Designing a nanobody against Rhodopirellula baltica dCTP deaminase

A tryptophan on one of the target's strands is the landmark of this site, with greasy side chains nearby and a polar stretch of arginines and serines beyond them. The target is dCTP deaminase from Rhodopirellula baltica, and the binder is a nanobody.

Target: MKETPIMILSGQDIQSRLGKDIVIDPFDPSRLSPNSYNLTLHDELLVYEEVVLDAASPNRYRRLPIPEEGLTLQPGTLYLGRTTEHTETHGLVPIIQGRSSLGRLGLFLNPGGSLGHAGYRGTWTLELHCVQPVRIYPHIQICQITYWEVSGDSPEEASEKYQNSNDIQPSLMHRELGYDDRDTQLELGFDEAIRSTP

Starting nanobody: EVKLVESGGGLVQPGGSLRLSCAASGRTDSNSPMGWYRQTPGKQRDLVAGIIFGNFTFYGDSVKGRFTISRDNTKNTVYLQMNSLKPEDTAVYYCAALVQDLETDDIYSYWGQGTQVTVSS

Nothing here has been tested at the bench, so structures and binding effects alike are computed. Numbering runs sequentially along each chain and follows no antibody scheme.

The tryptophan is target W148, initially met by binder P33, Y37, F58 and L98. Each mutant is built on, and compared with, the working design, meaning the best so far.

1. T104Q, I107L and Y108R all fall in CDR3. Binder T104 has no steady partner, I107 lies against target S36 and Q144 while pairing backbones with N35, and Y108 rests on target P34. Here's what the trio does to this binder: it sharply lowers predicted affinity. No reliable pose emerges, and this mutant alone can't assign blame.

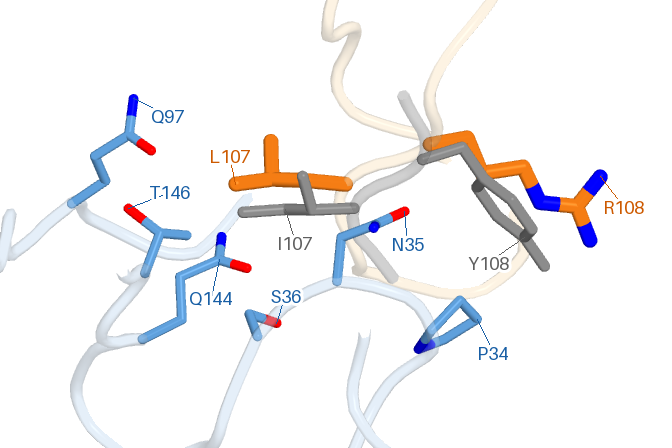
I107L and Y108R near target P34, N35, S36 and Q144, with old side chains gray, new ones orange and target residues blue. These views use one predicted model apiece and draw its polar contacts as dashes; some don't hold up in repeat predictions, and the text doesn't count them.

2. D29T and N55D change binder residues without steady contacts, and Y108V replaces the ring on target P34. Binding outlook: predicted negative. The complex can't be placed with confidence, so losing the ring is only one possible cause.

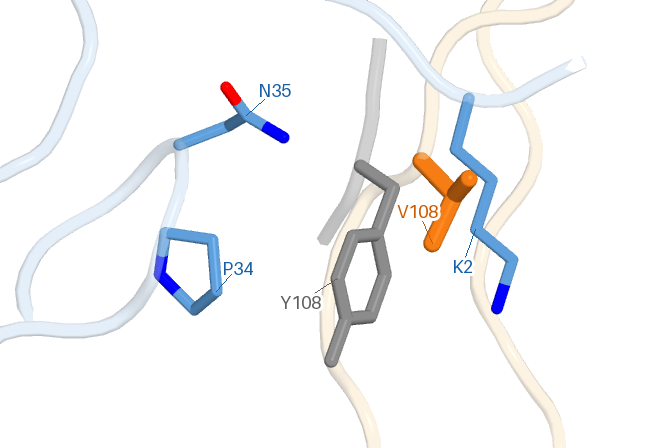
Y108V with target K2, P34 and N35.

3. Next come P33S, F53S and I107Q. The proline touches target Q97 and W148, the phenylalanine grazes target N110, P111 and S114, and the isoleucine meets target N35, S36 and Q144. Together they leave modelled affinity about the same. Binder S33 and Q107 both hydrogen-bond to target Q97, perhaps offsetting lost hydrophobic contact. None is kept.

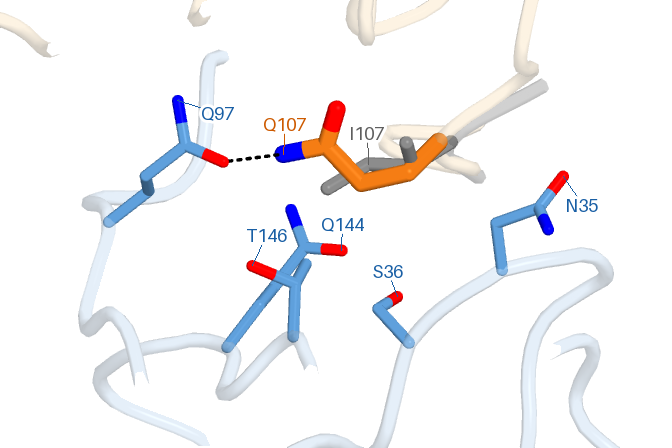
I107Q among target N35, S36, Q97 and Q144.

4. S109E replaces a CDR3 serine whose backbone and side chain hydrogen-bond to target N35. Here's what it does in the prediction: it probably lowers affinity. The glutamate leans on target I6 and gives up N35, which looks like a poor trade.

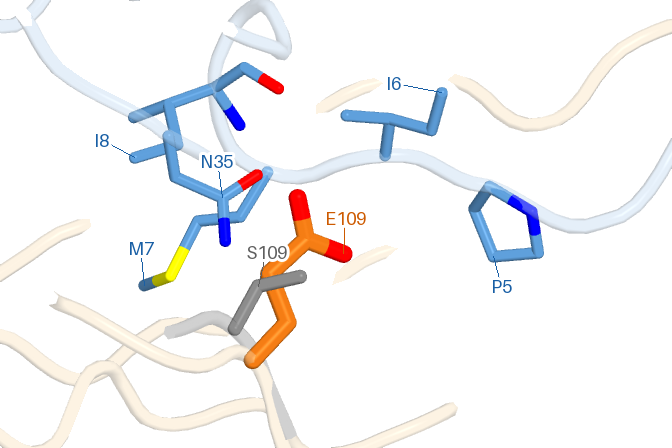
S109E with target I6, M7, I8 and N35.

5. F53P and Y108A join S109E, at positions that respectively skim the target's P111 region, touch its P34 and bond to its N35. Predicted binding outlook: probably negative. The pose shifts, binder E109 bonds to the backbone of target M7 and I8, and A108 loses target P34. The new bonds apparently don't repay the rearrangement.

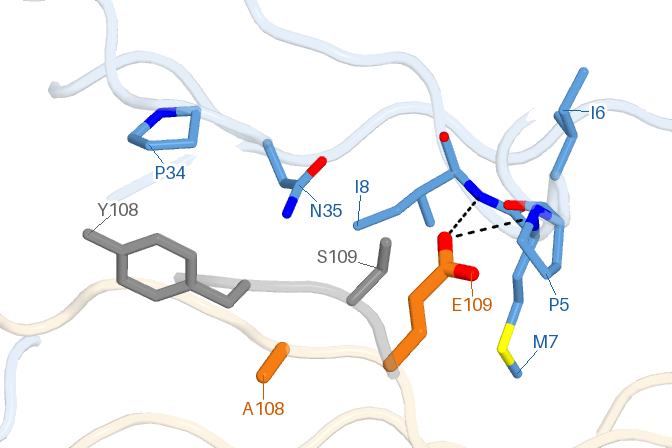
S109E and Y108A with target M7, I8, P34 and N35.

6. Q100E puts a charge on a CDR3 residue that lies along target R99 and S100, hydrogen-bonding to Q144 and the backbone of G98 and S100. The change greatly decreases computed affinity, leaving no trustworthy pose. Glutamate can't donate hydrogen bonds as glutamine does, which may matter in this version of the loop.

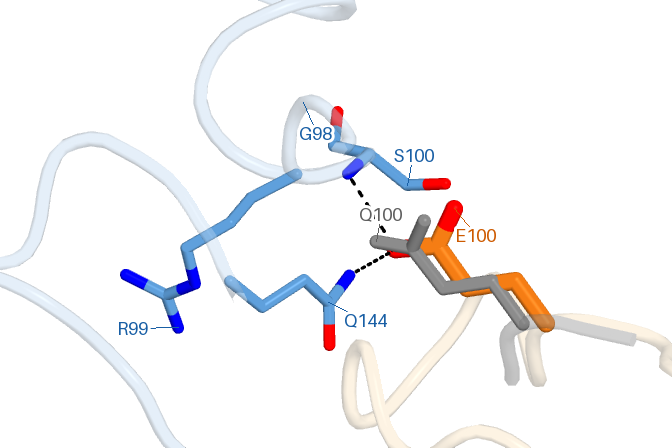
Q100E beside target G98, R99, S100 and Q144.

7. I52Q alters a CDR2 side chain sitting against target I95 and L115. Here's what it does: predicted affinity hardly moves. Glutamine still reaches I95, though not L115, so its methylenes may partly stand in for isoleucine. The working design keeps I52.

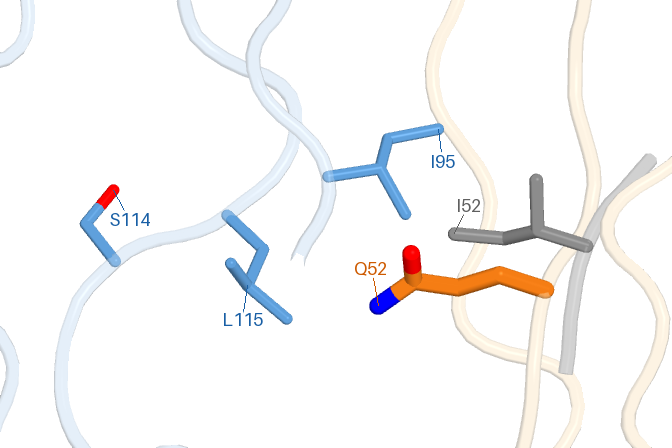
I52Q with target I95, S114 and L115.

8. D105Y replaces a CDR3 aspartate that forms a salt bridge with target R99, bonds to the side chain and backbone of target S101, and reaches target Q144 through its own backbone. Computed binding outlook: strongly negative. No dependable pose remains. A small carboxylate suits an arginine beside the start of a helix, and a bulky neutral ring presumably can't fill that role.

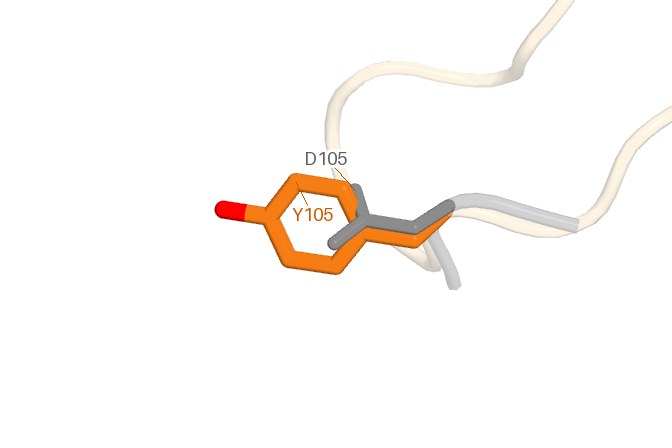
D105Y, with the old binder laid onto the new pose and no target residue close enough to draw.

9. F56R, L102F and Y108E come together. Binder F56 brushes target L115, the L102 backbone bonds to target R104, and Y108 covers target P34. The set does not appreciably alter predicted affinity. Binder R56 settles against target L115, F102 adds a backbone bond to target S100, and E108 lets go of target P34. Gains and losses may cancel, and nothing carries forward.

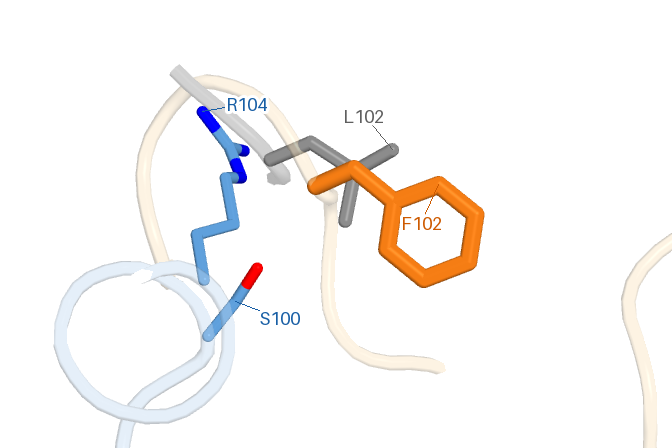
L102F beside target S100 and R104.

10. T104Q now appears alone, at a CDR3 position with no lasting target contact. Here's what it does: it cuts expected affinity drastically, and the pose becomes uncertain. Contacts don't explain this, though the branched threonine might shape the turn presenting binder D105. This substitution could suffice to account for mutant 1.

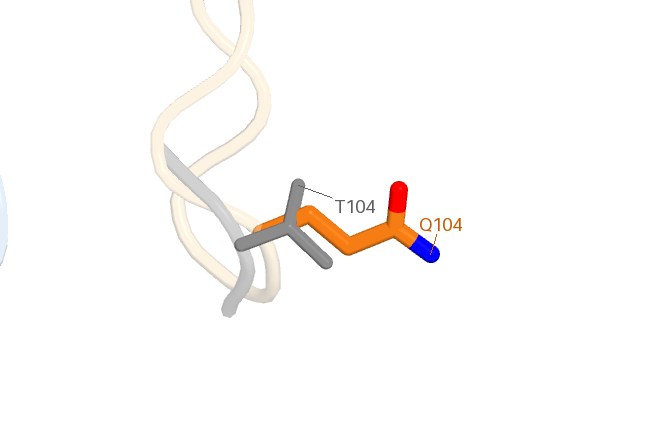
T104Q, with no target residue near enough to show.

11. L102N, T104W and D106I change, in order, the residue whose backbone bonds to target R104, that same threonine, and an aspartate against target S33 and P34. Predicted binding outlook: strongly negative. There is no convincing complex to inspect. Losing binder T104 is the natural suspect, but the other substitutions aren't cleared.

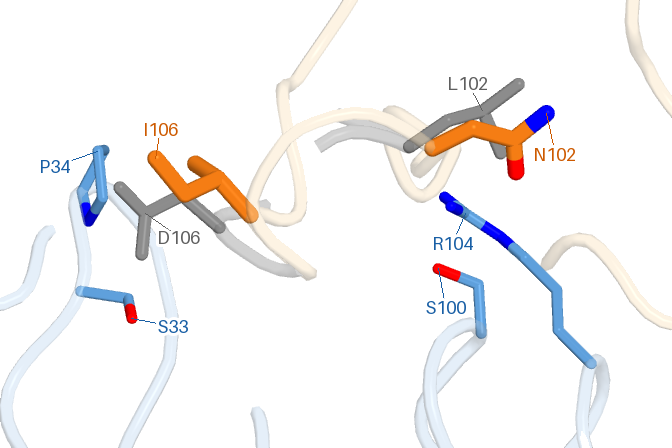
L102N and D106I with target S33, P34, S100 and R104.

12. G35L, F58M and Y108L span the three CDRs. The glycine just reaches target W148, the phenylalanine nestles against target I95, L115 and W148, and the tyrosine meets target P34. These changes greatly decrease modelled affinity, with no settled pose. Leucine at 35 may crowd the tryptophan, or methionine may cover the hydrophobic patch less well than a ring.

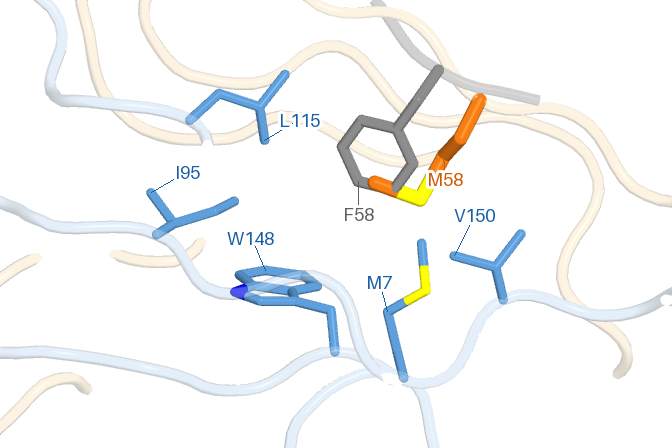
F58M with target I95, L115, W148 and V150.

13. F53L swaps the CDR2 ring that skims target N110, P111 and S114. Here's what it does: it leaves predicted affinity roughly level. Leucine makes firmer contact with target P111 and L115, but binder L102 loses its bond to target R104, possibly evening things out. The working design keeps F53.

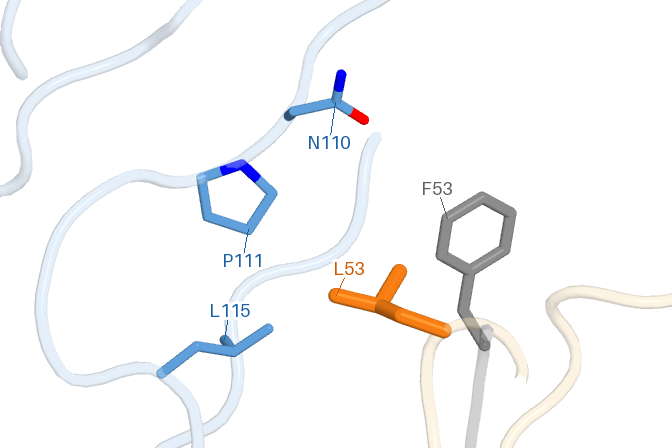
F53L near target N110, P111 and L115.

14. S32T, at a position without steady contact, accompanies Y108V and S109E, whose original residues meet target P34 and N35. Computed binding outlook: probably negative. The pose shifts as binder E109 again finds the backbone of target M7 and I8, and binder D105 loses its bond to target Q144. Every mutant with S109E so far leans this way, which suggests the glutamate is responsible.

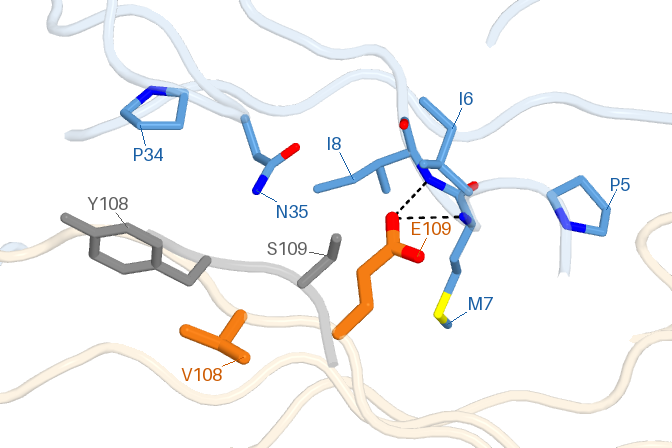
S109E and Y108V with target I6, M7, I8, P34 and N35.

15. N55D, F56G and L102W are combined. Binder N55 has no regular partner, F56 lightly touches target L115, and L102 holds target R104 only through its backbone. The combination increases predicted affinity and becomes the working design. Binder W102 keeps the backbone bond and also lies against the arginine, while D55 and G56 make no steady contact. An indole beside arginine is a plausible source of the gain, although it isn't tested alone.

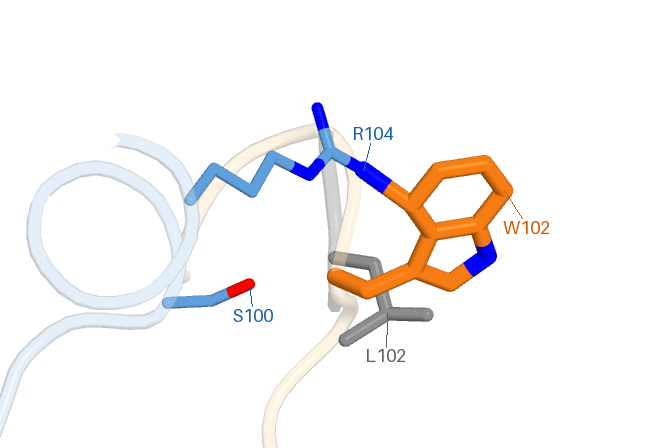
L102W beside target S100 and R104.

16. T28V and S32T alter CDR1 residues lacking steady contacts, and S109P replaces a serine now bonded to target N35 only by its backbone. Here's what they do: they raise modelled affinity, and all three are kept. Proline can't donate that bond, but it sits against target M7, which binder L98 now touches too. Better coverage of the methionine or a stiffer CDR3 could explain it, though the CDR1 changes may contribute.

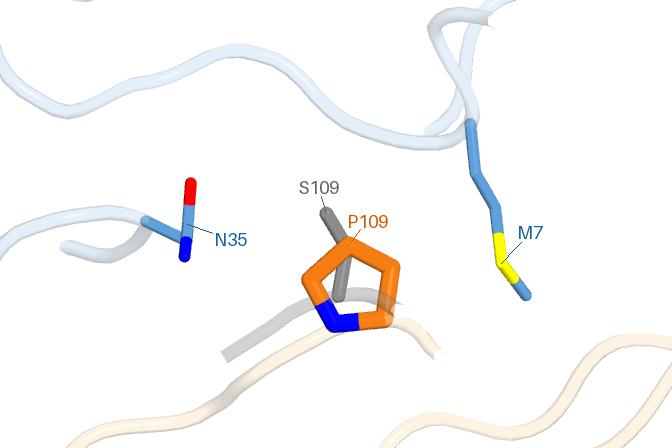
S109P with target M7 and N35.

17. E103W replaces a CDR3 glutamate at the fringe of target R104. Predicted binding outlook: about neutral. The tryptophan also only grazes the arginine, so a large ring seems to add little from this position. It isn't retained.

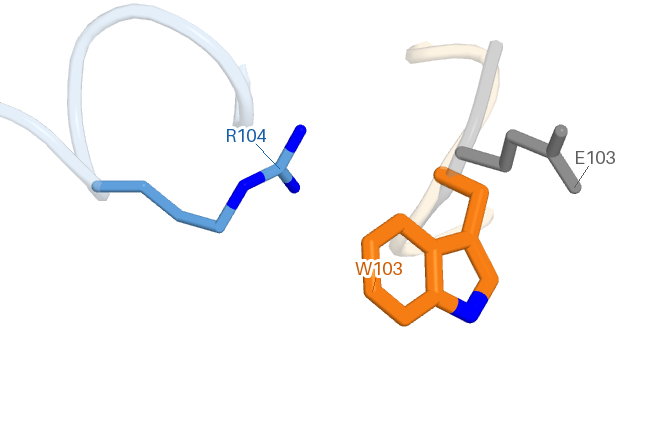
E103W near target R104.

18. V28I and D55N, both without steady contacts beforehand, come with Q100E, whose glutamine still bonds to target G98, S100 and Q144. The changes leave computed affinity essentially unaltered and aren't adopted. Binder E100 loses target G98 but bonds to S100 and Q144 and stays against R99. The contrast with mutant 6 suggests that the updated binder tolerates glutamate better, unless the accompanying substitutions compensate.

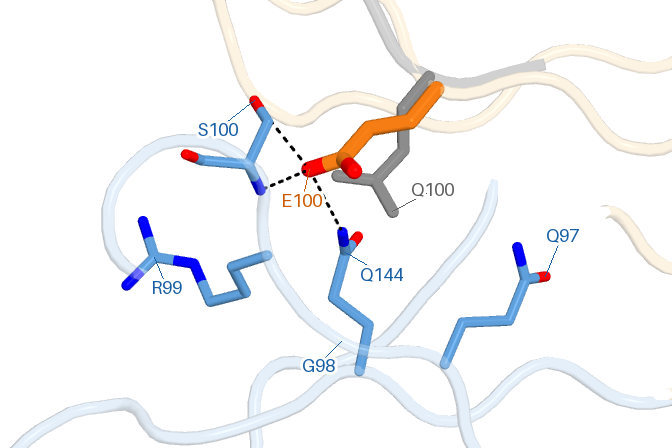
Q100E among target G98, R99, S100 and Q144.

19. D106F replaces a CDR3 aspartate resting on target P34. Here's what it does: it slightly raises predicted affinity, and it is kept. Phenylalanine covers target S33 as well as P34, and an aromatic face probably suits the proline ring better than a carboxylate does.

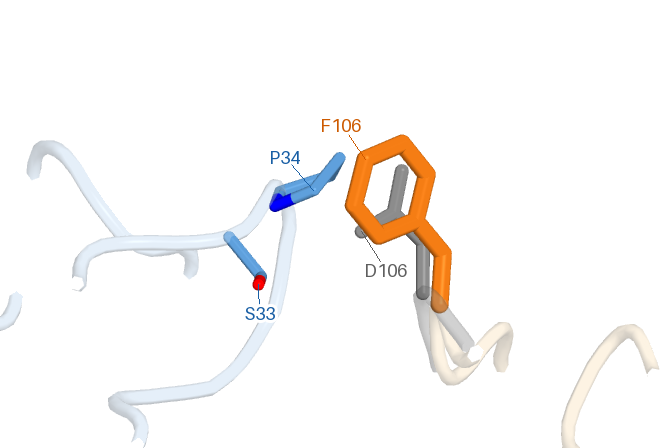
D106F against target S33 and P34.

The best design overall is mutant 19, carrying T28V, S32T, N55D, F56G, L102W, D106F and S109P. It is predicted to bind far better than the starting nanobody, with moderate confidence in the modelled interface.

Final nanobody: EVKLVESGGGLVQPGGSLRLSCAASGRVDSNTPMGWYRQTPGKQRDLVAGIIFGDGTFYGDSVKGRFTISRDNTKNTVYLQMNSLKPEDTAVYYCAALVQDWETDFIYPYWGQGTQVTVSS

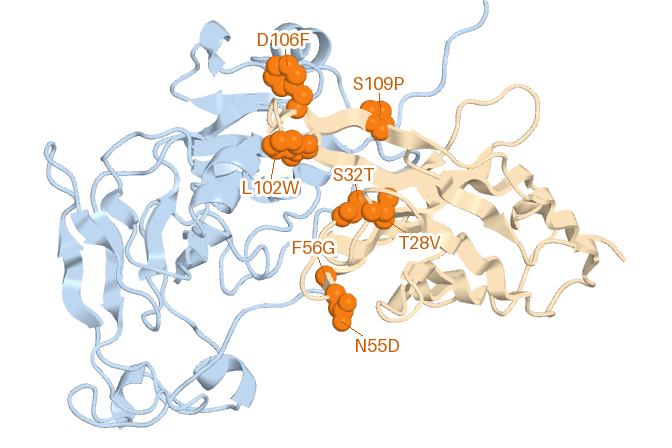
The whole final complex, with the target pale blue, the binder pale orange and side chains that differ from the start as orange spheres.

So what does this target want? The predictions favor a polar core in CDR3: a small acid at binder 105 for target R99 and S101, and a hydrogen-bonding side chain at 100 for target S100 and Q144. Glutamine is the safer choice there, since glutamate is tolerated in only one of the two settings tried.

Around that core they favor hydrophobic cover. Binder P33, F58 and L98 surround target W148, and binder Y37, L98 and W111 meet target M7. Aromatics at binder 102 and 106 suit target R104 and P34 respectively, and proline fits at 109. Only the small gain from F106 is isolated, as W102 and P109 each arrive with other substitutions. Binder 52, 53 and 103 accept some variation without evident benefit.

The predictions argue against tyrosine at binder 105, probably against glutamate at 109, and against combining G35L, F58M and Y108L. They also favor keeping threonine at 104, even though it has no steady contact with the target.